The target is Immunity protein 70 from Lachnospiraceae, possibly a single domain of it: MELYLAKTLDGMKKYGPIYDLSMEPAERVESYQFGFEENEWLLDNVIDGINAECDTLLDDGDYDFISADKCKALKDYLKKMDKSMIPSEYHEVIQKLIEFSDKAIEYGTGMAIDL

The starting binder is a nanobody: QVQLQESGGGLVQAGGSLRLSCAASGGLSSFKAVAWFRQAPGKAREFAAGISGRGGYTDYEDSVKGRFTISRDNAKNTMYLQMNSLKPEDTAVYYCAASTIGFRRGLPYQEFYQYWGKGTQVTVSS

Predicted complex (target, then binder):
């Protein structure tokens, strides 16, 4: 299960409006791996909000892309979460989601979530 | 080496039904998304139905909604298209397709699929 951050979108494989970042080398895409426990927690607590804010269709075993113009909404959603309700073991994956959303805005690119 | 093979095509009268099958020789469990496309004479190949993810998220072209049902049976390494209330406009070669990527918004796009069957003819007479 991975997060992907595009450093560029030039020459990337595209399916309609959606970019596939999973086949790209590290100089073009930054990645962050997370385990089964984080994946299940995100599905139960976070993914429905991401789908609503970013117009994605993520569920278990799914991939989707979040363009830079949606990453502000993603970041705002994540920062509004009550941190006292987030177990400490999931703080890192949430921080990476925020970090990648910020970088996607900075680069003018996008990020992806592969559950 | 994965190969897809369609079956169940044929001639049927309007208002009739057919069930298409697609067998995956290398196993179906490695595919996160499966779909049916169709190509009518003189037309481009078009999306008809797709199924993605473990929960069985389905998507359908508007002209087949409520008449066609896509399903998959991983134990039998087979996916299906149940086609009811068939119309002459449904006449086409039907292709099964598969992808190793779970990408719900990708289902309608031919470029999304790495594996394709050879097609089966469906002919609906009036």
């Amino acid at each position: 299960m991975e997060l992907y951050l595009a450093k560029t979108l030039d020459g990337m494989k595209k399916y309609g409006p959606i970019y596939d970042l999973s086949m790209e080398p590290a100089e073009r895409v930054e990645s962050y791996q997370f385990g089964f426990e984080e994946n299940e927690w995100l599905l139960d607590n976070v993914i429905d909000g991401i789908n609503a804010e970013c117009d994605t269709l993520l569920d278990d075993g799914d991939y989707d892309f979040i363009s830079a113009d949606k990453c502000k909404a993603l970041k705002d959603y994540l920062k509004k979460m009550d941190k006292s309700m987030i177990p400490s073991e999931y703080h890192e994956v949430i921080q990476k989601l925020i970090e990648f959303s910020d970088k996607a805005i900075e680069y003018g690119t996008g990020m992806a979530i592969d559950l | 080496q994965v190969q897809l093979q369609e079956s169940g095509g044929g001639l049927v009268q309007a208002g009739g039904s057919l069930r298409l099958s697609c067998a995956a020789s290398g196993g179906l469990s490695s595919f996160k998304a499966v779909a049916w496309f169709r190509q009518a004479p003189g037309k481009a190949r078009e999306f008809a139905a797709g199924i993605s993810g473990r929960g069985g998220y389905t998507d359908y072209e508007d002209s087949v909604k409520g008449r066609f049902t896509i399903s998959r049976d991983n134990a039998k390494n087979t996916m299906y298209l149940q086609m009811n209330s068939l119309k002459p406009e449904d006449t086409a070669v039907y292709y099964c397709a598969a992808s190793t990527i779970g990408f719900r918004r990708g289902l309608p796009y031919q470029e999304f699929y790495q594996y394709w069957g050879k097609g089966t003819q469906v002919t609906v007479s009036s």

The site has two faces. Target Tyr15, Pro17, Ile18, Leu57 and Tyr63 offer nonpolar surface, while Asp59, Asp60, Asp62 and Asp64 form an acidic stretch running from a loop into a strand. The binder reaches both mainly through its CDR3 loop. Residues are numbered sequentially along each chain, not by an antibody scheme. Every structure here, and every gain, loss or tie, is computed rather than measured.

## Glu111 to aspartate

Binder Glu111, in CDR3, rests against target Tyr15. What happens when E111D shortens it by one carbon?

The modelled interaction stays about the same, and the starting sequence remains the working design. Asp111 only grazes the tyrosine, which suggests that this packing contributes little.

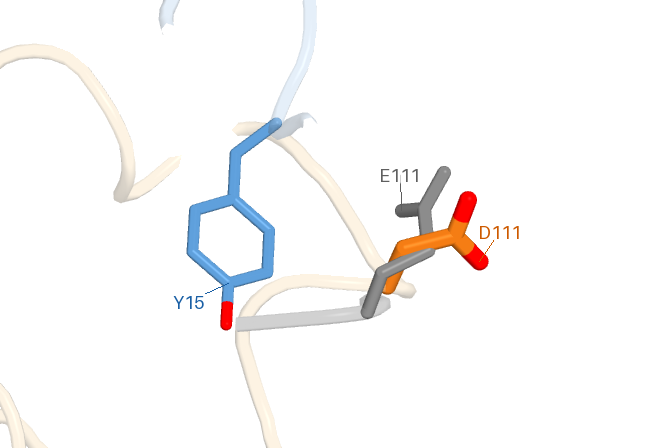
E111D beside target Tyr15, with the old side chain gray, the new one orange and the target blue. Each close-up shows one of several predicted models, with close polar atoms joined by dashes; some don't hold up in repeat predictions, and the text doesn't count them.

## Arg54 to lysine

In CDR2, binder Arg54 forms a salt bridge with target Asp60. Does it matter if R54K supplies the positive charge instead?

It does: the modelled interaction gets stronger, and this variant becomes the working design. Lys54 has no steady contact with the target here, so the contacts do not explain the gain.

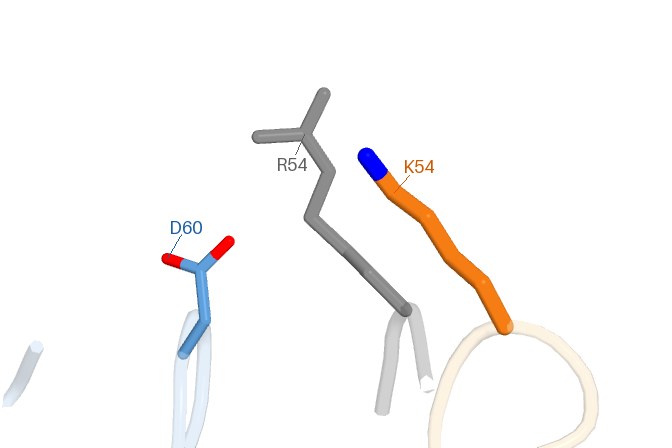
R54K beside target Asp60.

## Arg105 to tyrosine

Binder Arg105, in CDR3, lies against target Ile18 and Leu57, pairs with the charge of Asp64 and hydrogen-bonds to the Phe65 backbone. How does a ring fare here, in R105Y?

The modelled interaction weakens. Tyr105 keeps only Ile18, and the binder shifts: its Lys32 gains a salt bridge to target Asp114, while its Arg104 loses one to target Asp59. Arginine's charge and reach probably help hold the loop in place.

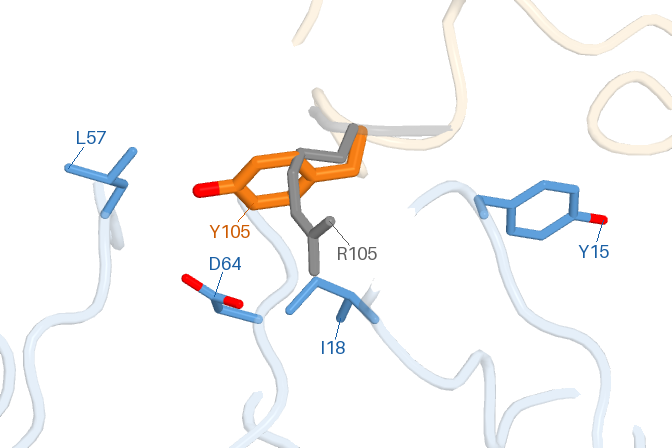
R105Y with target Tyr15, Ile18, Leu57 and Asp64, the old binder laid onto the new pose.

## Gly102 to serine

In the working design, CDR3 residue Gly102 just brushes target Asp62. What does a small hydroxyl side chain do, in G102S?

It strengthens the modelled interaction, and the substitution is carried forward. Ser102 hydrogen-bonds to target Asp62 and pairs backbone to backbone with Tyr63, as glycine does in the starting design. Binder Lys54 also gains a salt bridge to target Asp60. Although a few packing contacts disappear, serine plausibly secures the loop against the target strand.

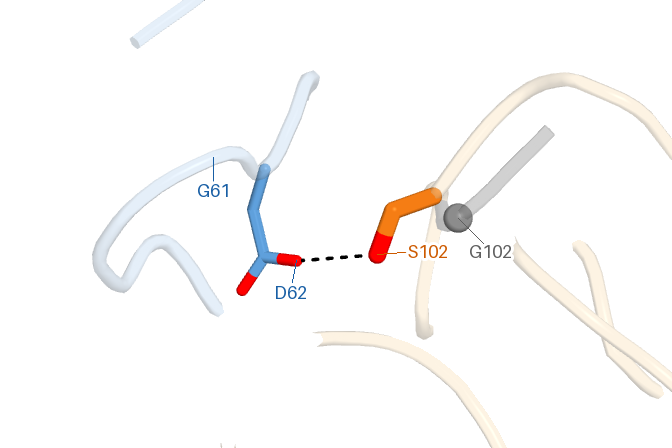
G102S beside target Gly61 and Asp62.

## Tyr109 to tryptophan

Binder Tyr109, in CDR3, sits on target Tyr15 and Gly16. What follows when Y109W enlarges the ring?

The modelled interaction becomes far weaker, and the binder can no longer be placed reliably. Extra bulk or the missing hydroxyl may be responsible, but there are no dependable contacts to decide between them.

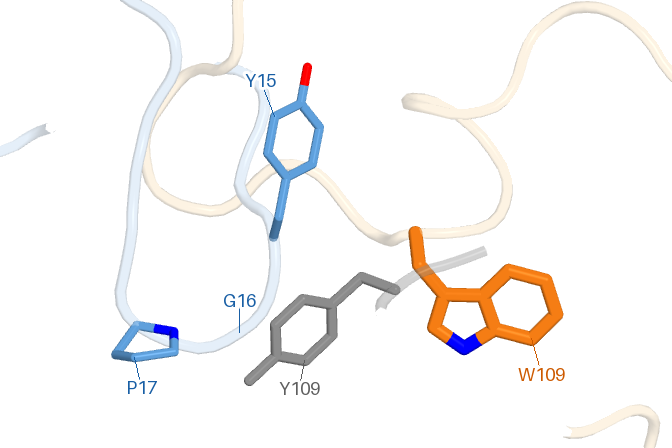
Y109W laid onto the earlier pose, with target Tyr15, Gly16 and Pro17.

## Gly53 to leucine

Binder Gly53, in CDR2, makes only glancing contact with target Asp62. How does G53L, which adds a nonpolar side chain, compare?

This variant has a weaker modelled interaction. Leu53 finds no lasting partner, and CDR3 packing rearranges, with binder Phe103 trading target Asp64 for Asp20. The position may need glycine's small size or flexibility.

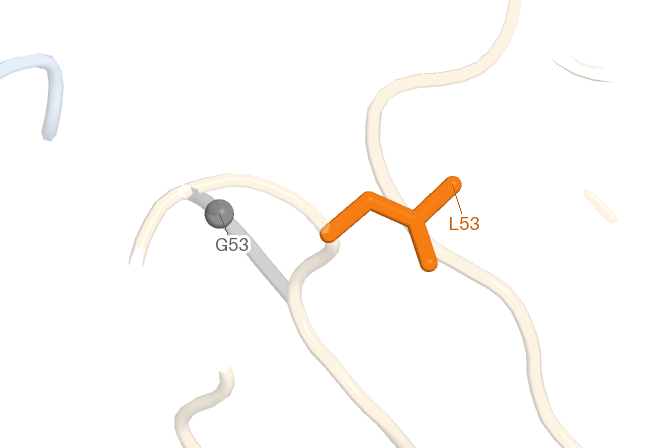
G53L with the old binder laid onto the new pose and no target residue near enough to draw.

## Phe103 to tyrosine

Binder Phe103, in CDR3, nestles among target Tyr15, Ile18, Tyr63 and Asp64. How much difference can the single hydroxyl of F103Y make?

A great deal: the modelled interaction is much weaker, with no trustworthy arrangement of the complex. Perhaps this largely nonpolar pocket cannot accommodate a rigid ring lengthened by a polar tip.

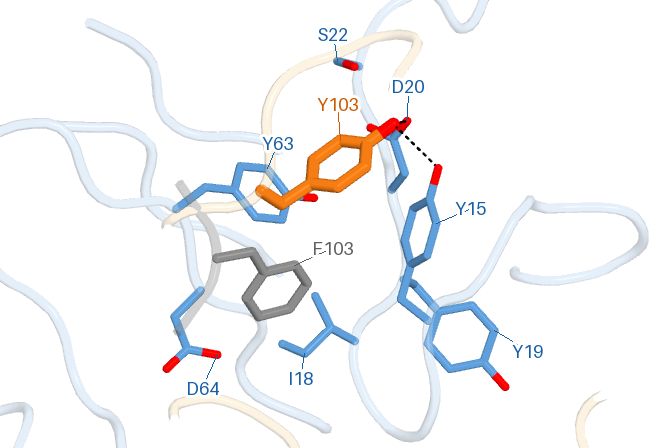
F103Y among target residues including Tyr15, Ile18, Asp20, Tyr63 and Asp64.

## Arg105 to histidine

Binder Arg105 still spans target Ile18, Leu57, Asp64 and the Phe65 backbone. What comes of R105H, with its shorter, mostly neutral side chain?

The modelled interaction loses strength. His105 touches target Thr56 and Leu57 and hydrogen-bonds to Asp64, but the salt bridge, the Phe65 bond and the Ile18 contact are gone. As with tyrosine, a ring seems a poor substitute for a long, charged side chain.

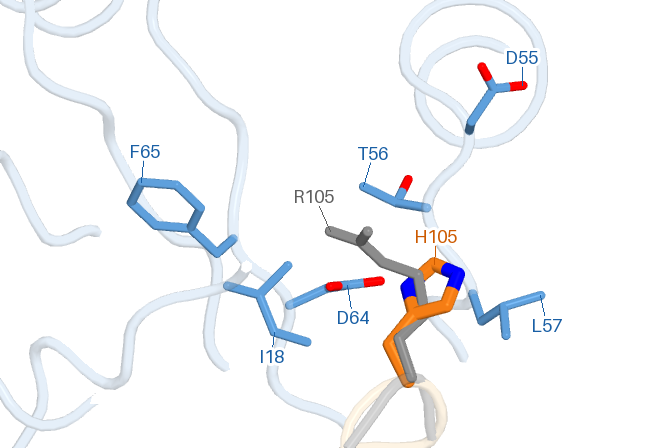
R105H with target Ile18, Asp55, Thr56, Leu57, Asp64 and Phe65.

## Ser102 to aspartate

Binder Ser102 hydrogen-bonds to target Asp62 and the Tyr63 backbone. What if S102D puts a carboxylate there?

The result is a weaker modelled interaction. Both bonds are lost, and Asp102 sits close to target Asp62, where the two negative charges likely repel each other.

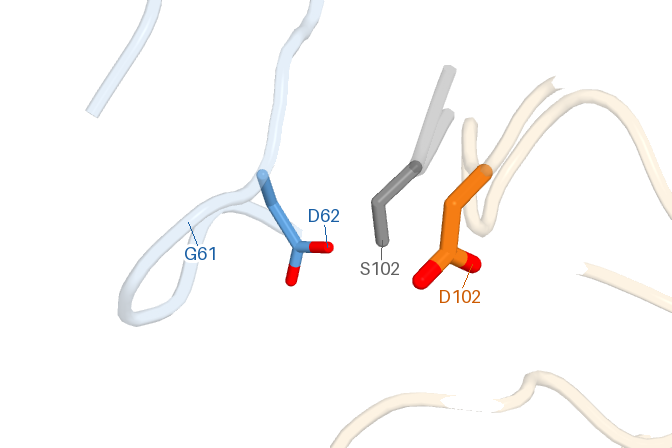
S102D beside target Gly61 and Asp62.

## Gly106 to aspartate

Binder Gly106, in CDR3, lightly touches target Ile18. How does the complex respond to the small acidic side chain of G106D?

The modelled interaction weakens sharply, leaving the binder's position uncertain. A charge beside isoleucine could be costly, or there may be no room for a side chain.

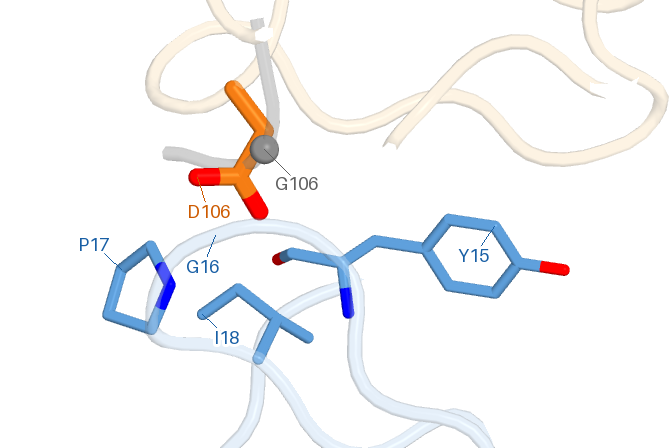
G106D with target Tyr15, Gly16, Pro17 and Ile18.

## Gly106 to isoleucine

G106I gives the same glycine, at the edge of target Ile18, a nonpolar side chain. Does that change the answer?

No, the modelled interaction is again far weaker, and no convincing placement emerges. Since charged and nonpolar replacements both fare badly, crowding or a backbone shape that needs glycine is a likelier cause than charge alone.

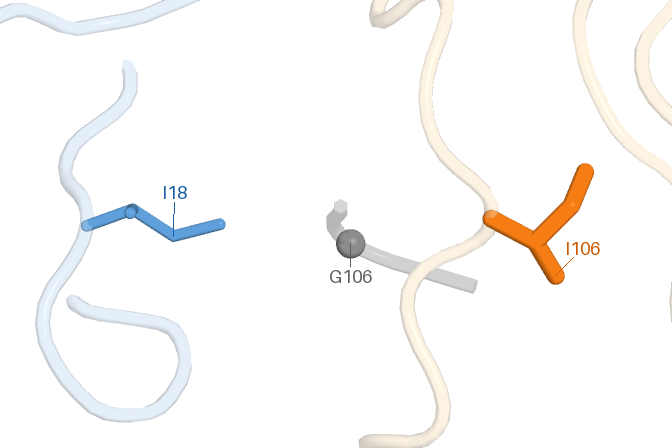
G106I laid onto the earlier pose, beside target Ile18.

## Phe112 to leucine

Binder Phe112, in CDR3, leans on target Tyr15. What happens when F112L keeps it nonpolar but removes the ring?

The modelled interaction gets weaker. Leu112 still touches Tyr15, while binder Phe103 exchanges target Asp64 for Asp20. A broad aromatic surface may suit this side of the tyrosine better than a branched chain.

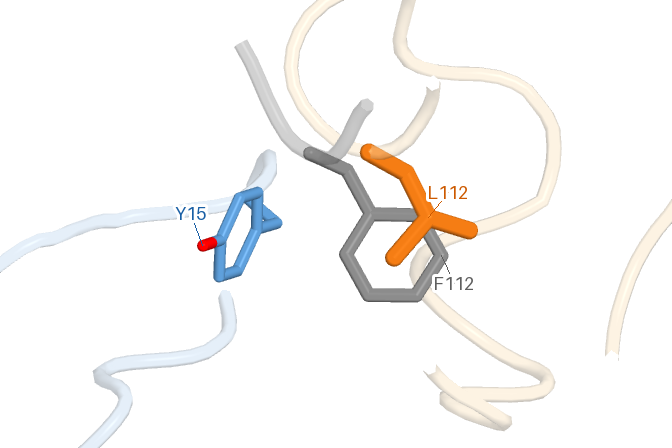
F112L beside target Tyr15.

## Ser102 to phenylalanine

Binder Ser102 links the loop to target Asp62 and Tyr63. What does the aromatic side chain of S102F do here?

It greatly weakens the modelled interaction. Phe102 makes no stable contact, the binder moves, and its Lys54 loses the salt bridge to target Asp60. The ring is probably too bulky to let the two backbones meet.

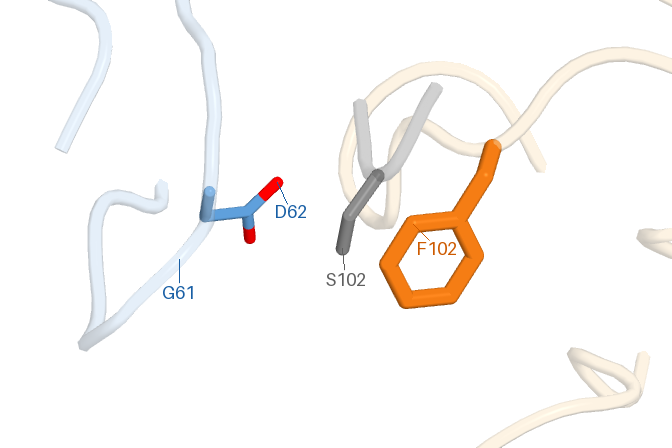
S102F beside target Gly61 and Asp62.

## Phe103 to tryptophan

Binder Phe103 contacts target Tyr15, Ile18, Tyr63 and Asp64. How does the broader ring system of F103W fare?

The modelled interaction is far weaker. Yet Trp103 keeps those neighbors, adds target Tyr19 and Asp20, and hydrogen-bonds to Asp64. The contacts alone do not explain the loss, though they may reflect crowding. Touching more of the target need not mean fitting it better.

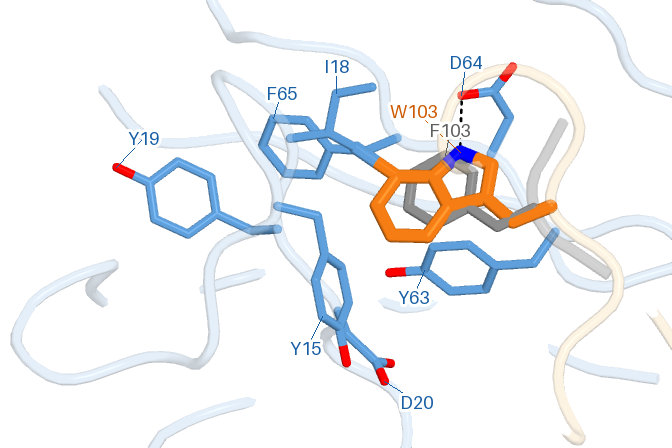
F103W among target residues including Tyr15, Ile18, Tyr19, Asp20, Tyr63 and Asp64.

## Ser102 to arginine

Binder Ser102 bonds to the target's Tyr63 backbone and acidic Asp62. What is the effect of a positive charge, in S102R?

A much weaker modelled interaction results, with no reliable docking position. Opposite charges should attract, but as with phenylalanine, size appears to be the obstacle.

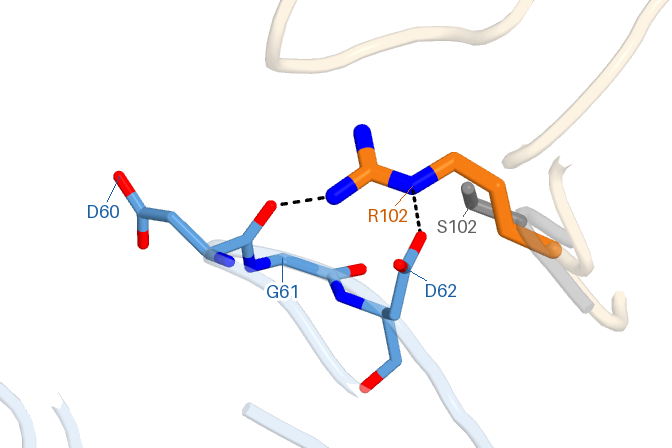
S102R with target Asp60, Gly61 and Asp62.

## Phe103 to arginine

The ring of binder Phe103 sits among target Tyr15, Ile18, Tyr63 and Asp64. What if F103R replaces it with a flexible, charged chain?

The modelled interaction weakens. Arg103 retains Tyr15, Ile18 and Tyr63 and forms a salt bridge with target Asp20, but binder Ser102 loses its backbone bond to target Tyr63. Fitting this long side chain may cost more than the charge pair returns.

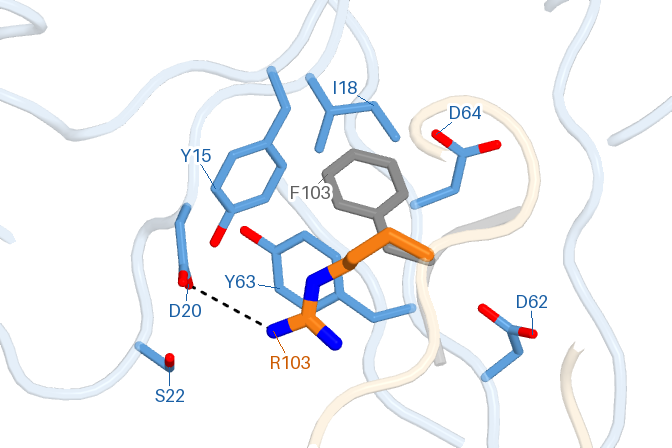
F103R among target residues including Tyr15, Ile18, Asp20 and Tyr63.

## Phe103 to leucine

F103L puts a smaller, branched side chain where binder Phe103 meets target Tyr15, Ile18, Tyr63 and Asp64. Which way does this one go?

The modelled interaction grows stronger, and the substitution joins the working design. Leu103 keeps the same partners. Binder Ile101 now packs against target Tyr15, binder Arg104 packs against target Asp59, and binder Glu111 hydrogen-bonds to the target's Gly16 backbone. A compact nonpolar residue may let the surrounding loop settle closer.

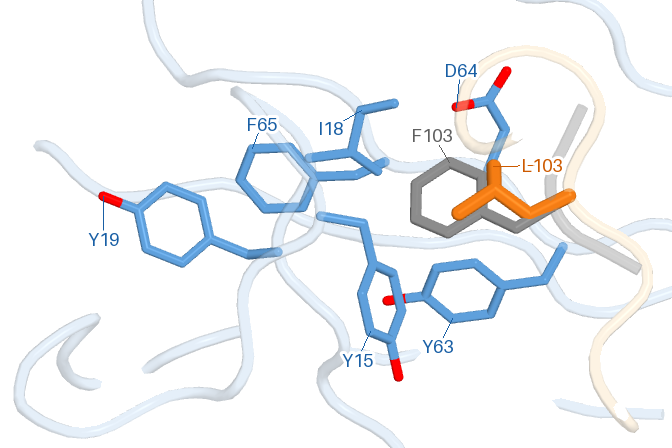
F103L with target Tyr15, Ile18, Tyr19, Tyr63, Asp64 and Phe65.

## What this target wants

The best design carries R54K, G102S and F103L, and its modelled interaction is far stronger than that of the starting binder, with a confidently predicted interface: QVQLQESGGGLVQAGGSLRLSCAASGGLSSFKAVAWFRQAPGKAREFAAGISGKGGYTDYEDSVKGRFTISRDNAKNTMYLQMNSLKPEDTAVYYCAASTISLRRGLPYQEFYQYWGKGTQVTVSS

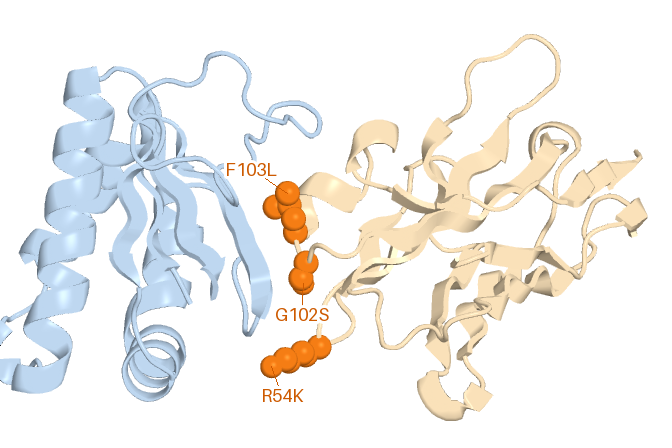
The whole final complex, with the target pale blue, the binder pale orange and the side chains changed by R54K, G102S and F103L as orange spheres.

The predictions favor a CDR3 that fits closely against the target strand. Binder position 102 does best with a small, neutral hydrogen-bonding side chain, serine, and position 103 with a compact nonpolar one, leucine.

Around this core, they favor positive charges that reach the acidic stretch: binder Lys54 meets target Asp60, binder Arg104 meets target Asp59 and Asp62, and binder Arg105 meets target Asp64 and the Phe65 backbone. The case for Arg104 rests on contacts alone, since no variant changes it. On the other face, binder Tyr109 and Phe112 cover target Tyr15 and outperform the replacements tried, while position 111 accepts either acidic residue.

The modelled interaction suffers from bulk or negative charge at binder position 102, larger or more polar residues at 103, rings in place of Arg105, and the side chains tried at Gly53 and especially Gly106. Even on this acidic surface, the predictions favor positive charge only where the side chain carrying it seems to fit.